Mutations in a minibinder against a leucine-rich repeat protein

The target is a leucine-rich repeat-containing protein from Eubacteriales.

Target sequence: MIILEIDINNNWIDNHLRFVLSNSQNKDIEEITKDYLLTLRELDLSDCAIEKLDGIQYATNLNSLNLSKNEIVDATPLSKLSRLTNLELSENRIEDVSFLTNLKKLKSIGLDGNNIANIDNLKSLKNLSLINISNNKIKDLSFIETIHSKNVKVIATEQCVVLQPIHIKYGESFIFKSPIYWNKETIVLLDNVQLDGKYTSLKTNKRPSLLYSISKILVENICSDCILKADFYHEVPFLKSGILSGILLQPIKVKLPNQNLGICQNNEGVIYGKLQIRSLNQEEKYKFKNKLITLINSDGDKISCLTDLNGSYKFNNLKNGRYTILFPFLNTHKYITPSLYVCNLKEGEILEVNAVTEKK

Starting binder sequence: MKLTEEELEELKIEMTEVYFNIYREGKGKGKSLPEIQKILFQEFKKFVKKASSSELIRFYRDTFFEVILEIVKEYKKEN

Predicted starting complex, target first:
Amino acid sequence: MIILEIDINNNWIDNHLRFVLSNSQNKDIEEITKDYLLTLRELDLSDCAIEKLDGIQYATNLNSLNLSKNEIVDATPLSKLSRLTNLELSENRIEDVSFLTNLKKLKSIGLDGNNIANIDNLKSLKNLSLINISNNKIKDLSFIETIHSKNVKVIATEQCVVLQPIHIKYGESFIFKSPIYWNKETIVLLDNVQLDGKYTSLKTNKRPSLLYSISKILVENICSDCILKADFYHEVPFLKSGILSGILLQPIKVKLPNQNLGICQNNEGVIYGKLQIRSLNQEEKYKFKNKLITLINSDGDKISCLTDLNGSYKFNNLKNGRYTILFPFLNTHKYITPSLYVCNLKEGEILEVNAVTEKK
Amino acid sequence: MKLTEEELEELKIEMTEVYFNIYREGKGKGKSLPEIQKILFQEFKKFVKKASSSELIRFYRDTFFEVILEIVKEYKKEN
Repeated sequence: MIILEIDINNNWIDNHLRFVLSNSQNKDIEEITKDYLLTLRELDLSDCAIEKLDGIQYATNLNSLNLSKNEIVDATPLSKLSRLTNLELSENRIEDVSFLTNLKKLKSIGLDGNNIANIDNLKSLKNLSLINISNNKIKDLSFIETIHSKNVKVIATEQCVVLQPIHIKYGESFIFKSPIYWNKETIVLLDNVQLDGKYTSLKTNKRPSLLYSISKILVENICSDCILKADFYHEVPFLKSGILSGILLQPIKVKLPNQNLGICQNNEGVIYGKLQIRSLNQEEKYKFKNKLITLINSDGDKISCLTDLNGSYKFNNLKNGRYTILFPFLNTHKYITPSLYVCNLKEGEILEVNAVTEKK
Repeated sequence: MKLTEEELEELKIEMTEVYFNIYREGKGKGKSLPEIQKILFQEFKKFVKKASSSELIRFYRDTFFEVILEIVKEYKKEN
């Protein structure tokens, strides 16, 4: 009792990790000591709600460790476990794999279902035979070639790559180059290219006779903030050397031109409405105040206004023509009605267009 | 969703009662402390699976550890 109270206050090991070890090893919590950890060779701590690994570094004689299905972000305590030949870290929240650099005896590593974007540290691990890094954020395998050349199989399916936003001017065009690399010589082609969920006819900088070697896409006339989405897939089936696949998201931020709202044009058309929450509770406290509503005419010109205290918006003095009304992205609610509305406004017509949302 | 300090205290009392009921039932059946701890851990994991946030999971971990320490103290007084 006294030894347990003193030892817990010393903070040499995370409390939860100590209990998990106690339970796994059928030992009293106080029997989980630094000396006891030295005796361990194999350890399965999967699905144990582990977040912190402080204290595991004393188990220096481990050959096999399973930490899959936990809540681990910081795996640095594992960096000293140099005797490991098998390490399972699948289904955690790991981003940084630099702890792996000195784990030279590893034959097998499970990293599926984490937040990893960079695996360059694995190039130092010469004994690996299989690398499963599916369900991560990998876009570039060009630095893994030495592991690949030693008959290592790489499975990198189901990636979700979100790029840093690019900033362009209103109406600008640009060439989008695939950032996805299988190796230094192979850029992975993009497929199913969409702009804000709509499949668009995007021009590519490709030749028919070189289709597989060209991965550039000309994106024209971008007039508003949007997200380019694409799929990618690359497999080497004859050698069975691996797969790289997933989705790619490229946010695009547009610098708007001068927003001079309400300029009279000799036309009297009006588009107005509300951005609403579907609720039977008339005392709903949350209103969509100060949300940006965007109106786009047939020439691609944009004007914008902010919703008032009641979620109302209005565009006055509109010429007849085709208009697109774009309702904003909302973090806390989803649209029940379309978030984009296209109409043909007749001369002098007054058109009400409402958007209705519900809490996610 | 953040719980109030009062809601967290009520939850702590509820969890503590659940764990002690498991302990007392297992002891009454002649189970060893390790056997009881495995049952307690399974109940803890049920709470974690239903948790809506990482902060709530941390609260569950801290509460569970506190109760385990009290159970160990009680077990050793009786043996």

All structures and changes in binding described here are computed predictions, and none has been checked by experiment.

(1) The first round makes the mutation D62E in the binder's third helix, where the aspartate has no lasting contact with the target. The variant is predicted to bind better than the starting design and becomes the reference, on which further mutations are made and judged. The glutamate keeps the charge and reaches farther, but it finds no steady partner either, so the contacts do not explain the gain.

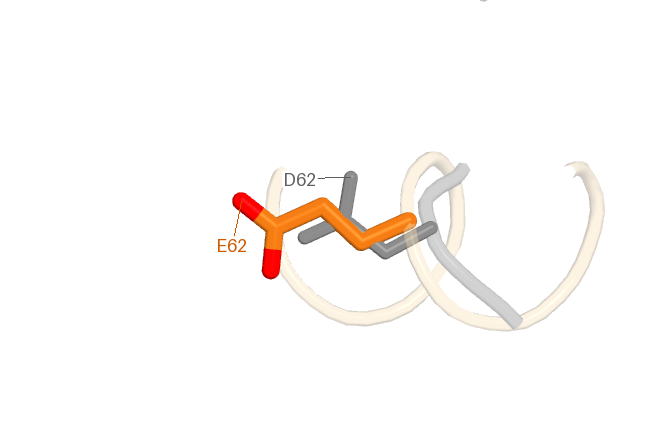
D62E, with the old side chain in gray and the new in orange; target residues, blue in other close-ups, are too distant to appear. Throughout, dashed lines are the polar contacts of just the one model drawn; the text counts only contacts that most of the models share.

(2) Q37M replaces a glutamine in helix 2 that rests against target F19. Predicted binding is much worse, and the glutamine stays. Methionine still lies against F19, but the binder shifts and its K45 settles against target D47. The loss of the amide may be the cause, which would mean that this position needs a polar tip despite its aromatic neighbor.

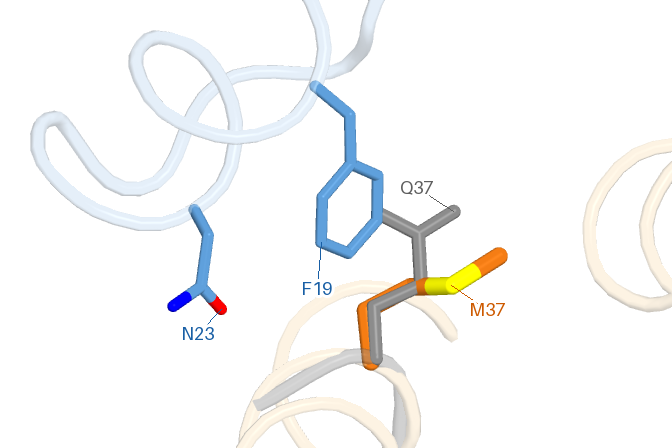
Q37M beside target F19 and N23.

(3) Q37K and F44E change helix 2 together. Q37 touches target F19, while F44 lies across target H16 and A49. The pair is predicted to bind far worse and is dropped. No reliable bound arrangement emerges, so the new contacts are unknown. Burying a carboxylate in place of a phenyl ring is plausibly costly, but this round cannot separate the two mutations.

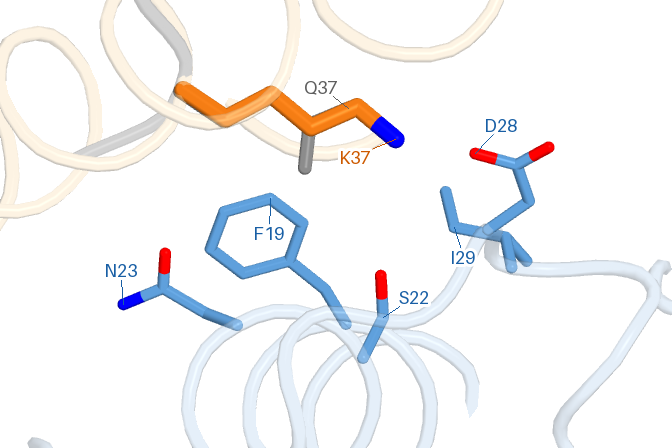
Q37K with target F19, S22, N23, D28 and I29.

(4) This round combines Q37N, K38E and F44Y in helix 2 with V72T in helix 3. Q37 meets target F19, K38 hydrogen-bonds to target N26 and the backbone of N23, F44 covers target H16 and A49, and V72 has no regular partner. The variant is expected to bind much worse, leaving the reference unchanged. It cannot be placed on the target with confidence. Glutamate cannot donate hydrogen bonds as K38 does, which is one possible cause among several.

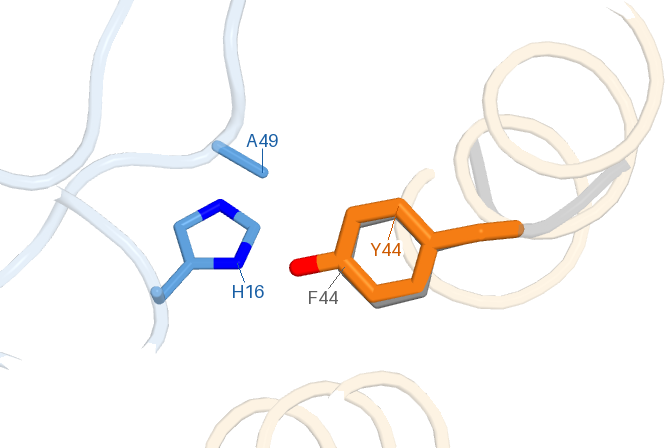
F44Y next to target H16 and A49.

(5) V18T in helix 1 accompanies P34N and K49R in helix 2 and K76R in helix 3. Of the old residues, only K76 engages the target steadily, through a salt bridge to E30. The combination is predicted to bind better, and all four mutations enter the reference. In a shifted pose, N34 lies against target N26 and hydrogen-bonds to its backbone, R49 grazes target D47, and R76 keeps the bridge to E30. T18 makes no lasting contact. The added contacts with target loops may account for the gain, though no single mutation can be credited.

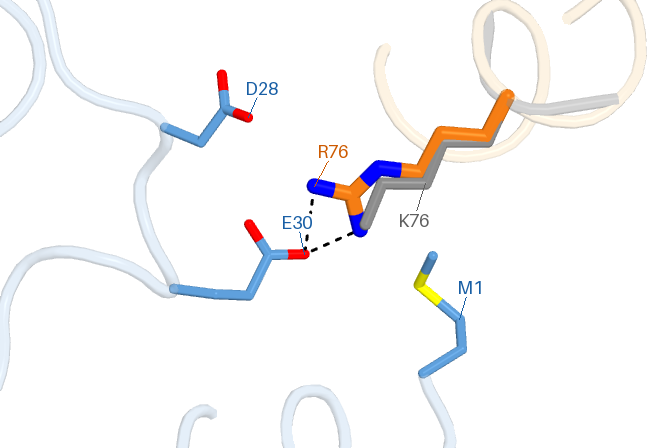
K76R with target M1, D28 and E30.

(6) F41Q alters a helix 2 residue whose ring nestles against target F19, V20 and C48. Modelled binding is far worse, so F41 is retained. The variant has no dependable pose to inspect. Those target side chains form a nonpolar patch, which a polar amide probably covers less well than a phenyl ring.

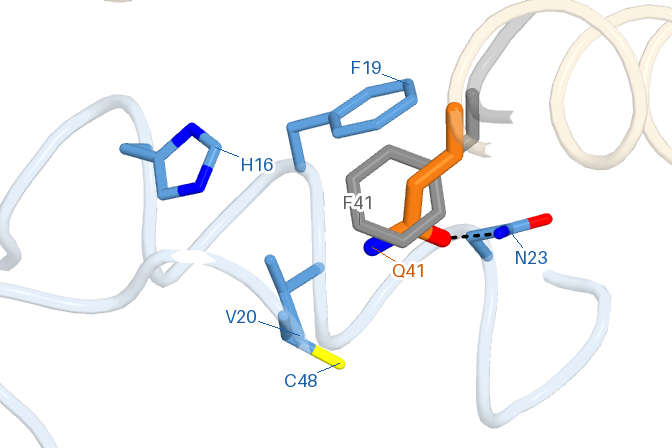
F41Q among target H16, F19, V20, N23 and C48.

(7) One turn along the helix, F44L exchanges the ring lying on target H16 and A49 for a smaller, branched side chain. The variant is predicted to bind much worse and is set aside. Its position on the target is unresolved. Since leucine is also nonpolar, the size or flat face of phenylalanine seems to matter in this reference.

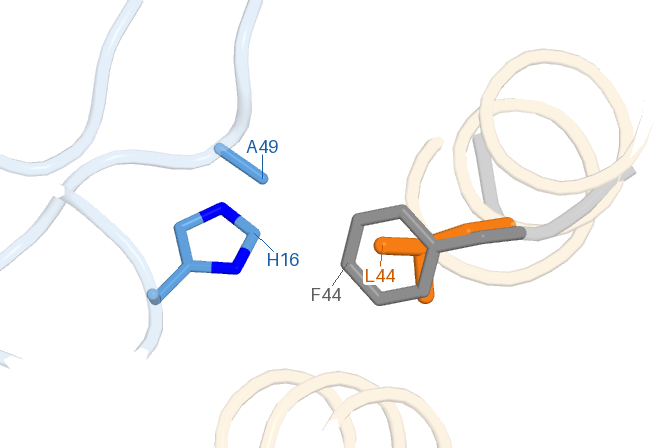
F44L beside target H16 and A49.

(8) F44T puts threonine at the same contact with target H16 and A49. The prediction is for far worse binding, and the reference keeps F44. No trustworthy complex is obtained. Threonine is short, partly polar and poorly suited to helices, so it could both uncover the target surface and unsettle helix 2.

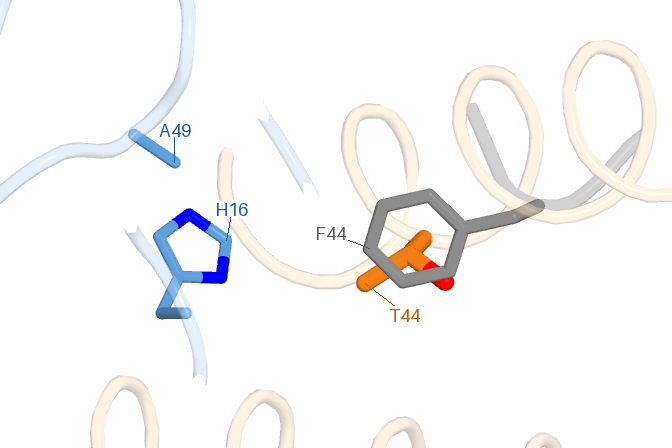
F44T facing target H16 and A49.

(9) F41H in helix 2 is paired with F64L in helix 3. Both original rings touch target F19, and F41 also reaches target V20 and C48. Together the mutations are predicted to make binding much worse, and neither is kept. H41 holds F19 and C48 but loses V20, while L64 stays on F19. As the binder moves, its Q37 gains a hydrogen bond to target S22 and its R61 a salt bridge to target E71, but K38 loses its bond to the target N23 backbone. Poorer nonpolar coverage around F19 may outweigh the polar gains.

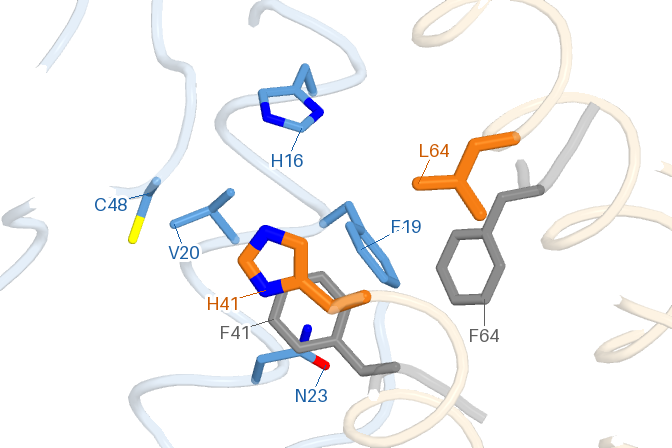
F41H and F64L with target H16, F19, V20, N23 and C48.

(10) Q37K in helix 2 comes with I57K in helix 3. The glutamine leans on target F19, and the isoleucine only brushes target E71. This variant is predicted to bind better and becomes the reference. K37 preserves the F19 contact and adds hydrogen bonds to target S22 and the backbone of target K27. K57 lies against E71 and forms a salt bridge with it. In the adjusted pose, binder R61 also pairs with E71, while V48 leaves target A49. Lysine plausibly suits both sites by offering a nonpolar stem and a charged tip, although the share of each mutation is unknown.

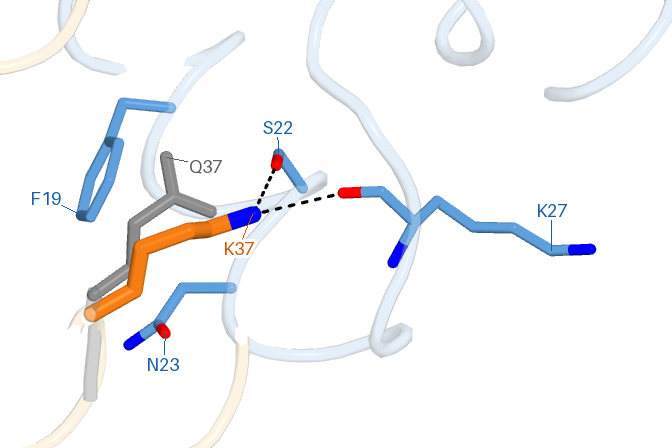
Q37K with target F19, S22, N23 and K27.

(11) E9K in helix 1 joins S54Q, R58S and F64A in helix 3. E9 has no steady partner, S54 hydrogen-bonds to target R93, R58 lies against target E51 in a salt bridge, and F64 touches target F19. Computed binding is far worse, and the reference stands. Q54 bonds to target E71 and R93, S58 offers E51 only a hydrogen bond, and neither K9 nor A64 holds a contact. Binder K37 also slips off F19. The likely costs are the lost charge pairing and the reduced cover on F19.

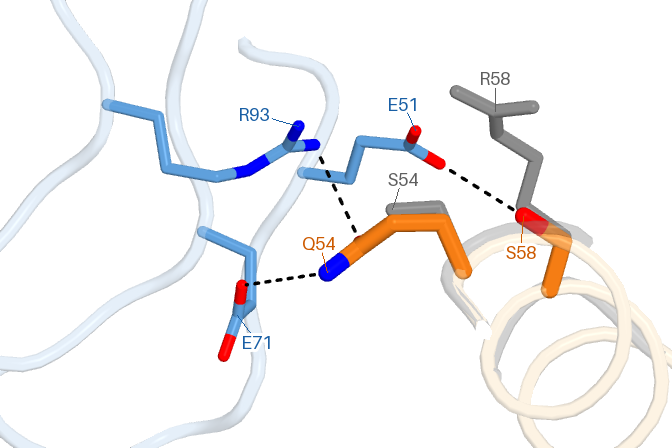
S54Q and R58S near target E51, E71 and R93.

(12) R49N in helix 2 is tried with F65V, I68F and R76K in helix 3. R49 forms a salt bridge with target D47, as R76 does with target D28 and E30. F65 rests on target N15 and F19, and I68 on F19. The set is predicted to bind much worse and is discarded. N49 loses D47, and K76 retains only E30. V65 touches target N15 and H16 but no longer F19, which F68 still meets, and binder F41 loses target V20. Weaker charge pairing and disturbed packing may both contribute.

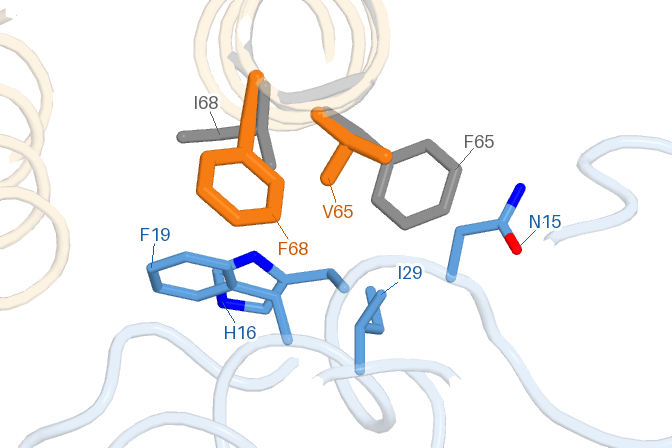
F65V and I68F with target N15, H16, F19 and I29.

(13) F44L is now combined with S54Q, replacing the ring on target H16 and A49 and the serine bonded to target R93. Predicted binding is about the same, and the reference is retained. L44 only skims H16, while Q54 lies against R93 and hydrogen-bonds to it and to target E71. Binder V48 regains A49, and R61 loses its bridge to E71. The contrast with round 7 suggests that the lysines added since then, or Q54 itself, make the ring less essential.

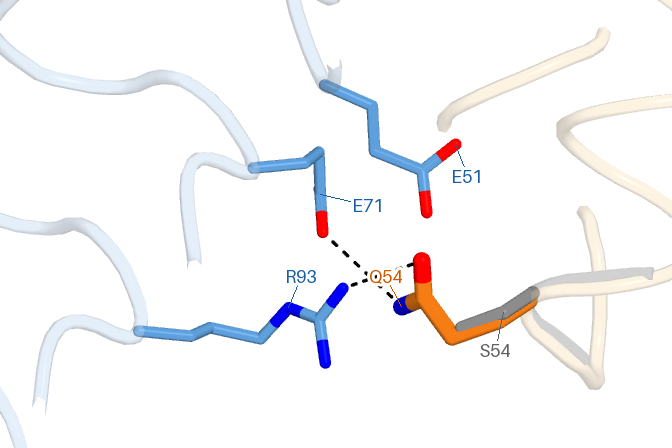
S54Q beside target E51, E71 and R93.

(14) S54Q alone changes the helix 3 serine that bonds to target R93. The variant is expected to bind about as well as the reference and is not adopted. Glutamine again engages target E71 and R93, and binder R61 again gives up E71, so gain and loss may cancel. Comparison with round 13 implies that F44L costs little in this background.

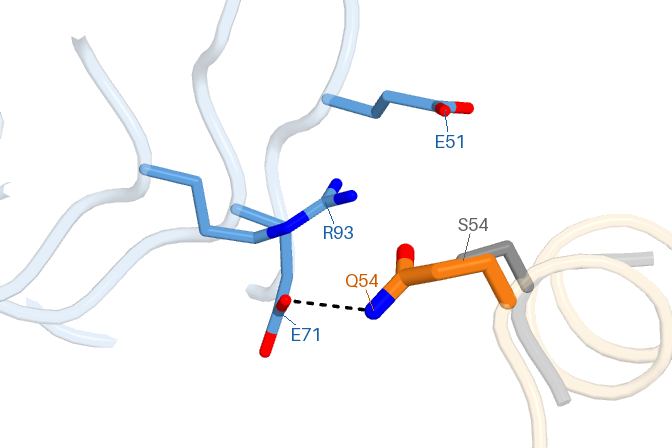
S54Q with target E51, E71 and R93.

(15) K37M and F44Y in helix 2 are made with R58Y and R61Q in helix 3. K37 contacts target F19, S22 and K27, and F44 covers target H16 and A49. Both arginines pair with target E51, and R61 also reaches target H16, E71 and the A49 backbone. Far worse binding is predicted, and none of the mutations is kept. No convincing pose is found. Removing so much positive charge opposite an acidic surface is a reasonable explanation, but the individual effects cannot be separated.

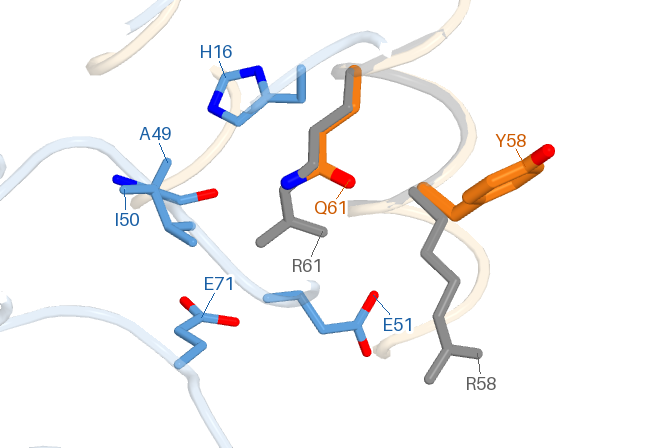
R61Q and R58Y with target H16, A49, I50, E51 and E71.

(16) F41Q and F44L replace neighboring rings in helix 2, the first on target F19, V20 and C48 and the second on target H16 and A49. The variant is predicted to bind worse, so both rings stay. Q41 keeps F19 and hydrogen-bonds to target N23 but loses V20 and C48, while L44 scarcely reaches H16. The new bond apparently does not repay the lost packing.

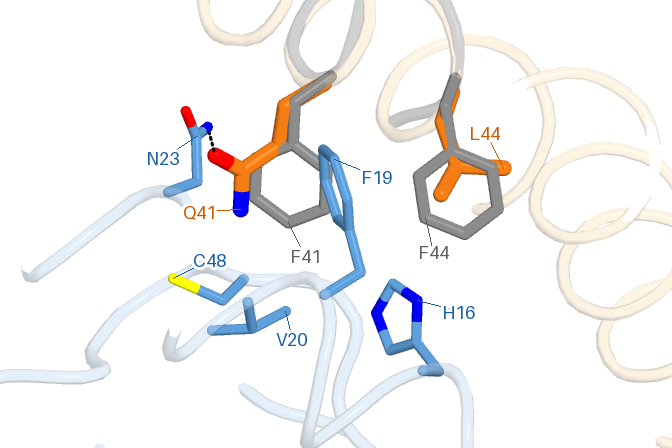
F41Q and F44L among target H16, F19, V20, N23 and C48.

(17) E25K changes a helix 1 residue with no stable target contact, alongside F41Q at the patch formed by target F19, V20 and C48. Modelled binding is worse, and the reference is unchanged. K25 finds no steady partner, and Q41 again trades V20 and C48 for a hydrogen bond to target N23. Together with rounds 6 and 16, this points to the loss of the F41 ring as the probable cause.

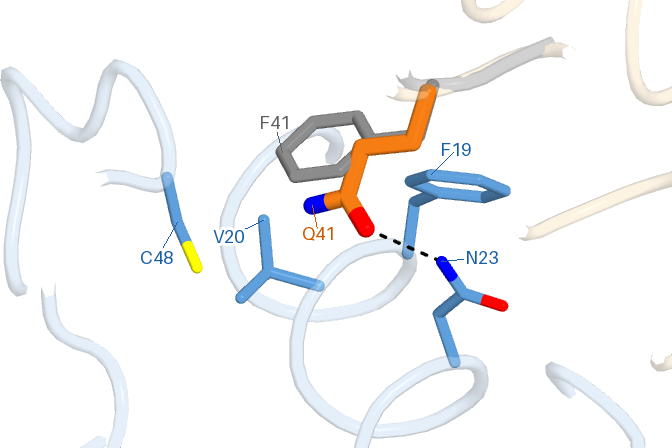
F41Q beside target F19, V20, N23 and C48.

The best design is the reference established in round 10, carrying V18T, P34N, Q37K, K49R, I57K, D62E and K76R. It is predicted to bind far better than the starting design, and its interface is modelled with confidence.

Final binder sequence: MKLTEEELEELKIEMTETYFNIYREGKGKGKSLNEIKKILFQEFKKFVRKASSSELKRFYRETFFEVILEIVKEYRKEN

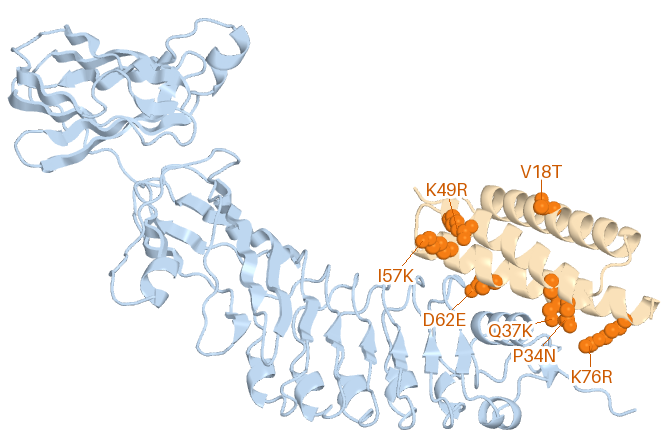
The final complex, with the target in pale blue, the binder in pale orange and the side chains that differ from the start as orange spheres.

The predictions favor a binder whose second and third helices surround target F19 with nonpolar side chains, here F41, F64, F65 and I68. The case is strongest for phenylalanine at 41, which also covers target V20 and C48; the other three positions change only in combinations. Phenylalanine is also the safest choice at 44, over target H16 and A49, although leucine is tolerated alongside K37, K57 and Q54.

Around this center, the predictions favor long, positively charged side chains facing the target's acidic residues: binder K45 and R49 at target D47, R58 and R61 at target E51, K57 and R61 at target E71, and R76 at target D28 and E30. Binder K37 and K38 donate hydrogen bonds to the target stretch from S22 to K27, with binder N34 resting alongside. The changes to avoid are polar replacements for F41, threonine at 44, methionine at 37, and combinations that shrink the side chains around F19 or strip away the surrounding positive charges.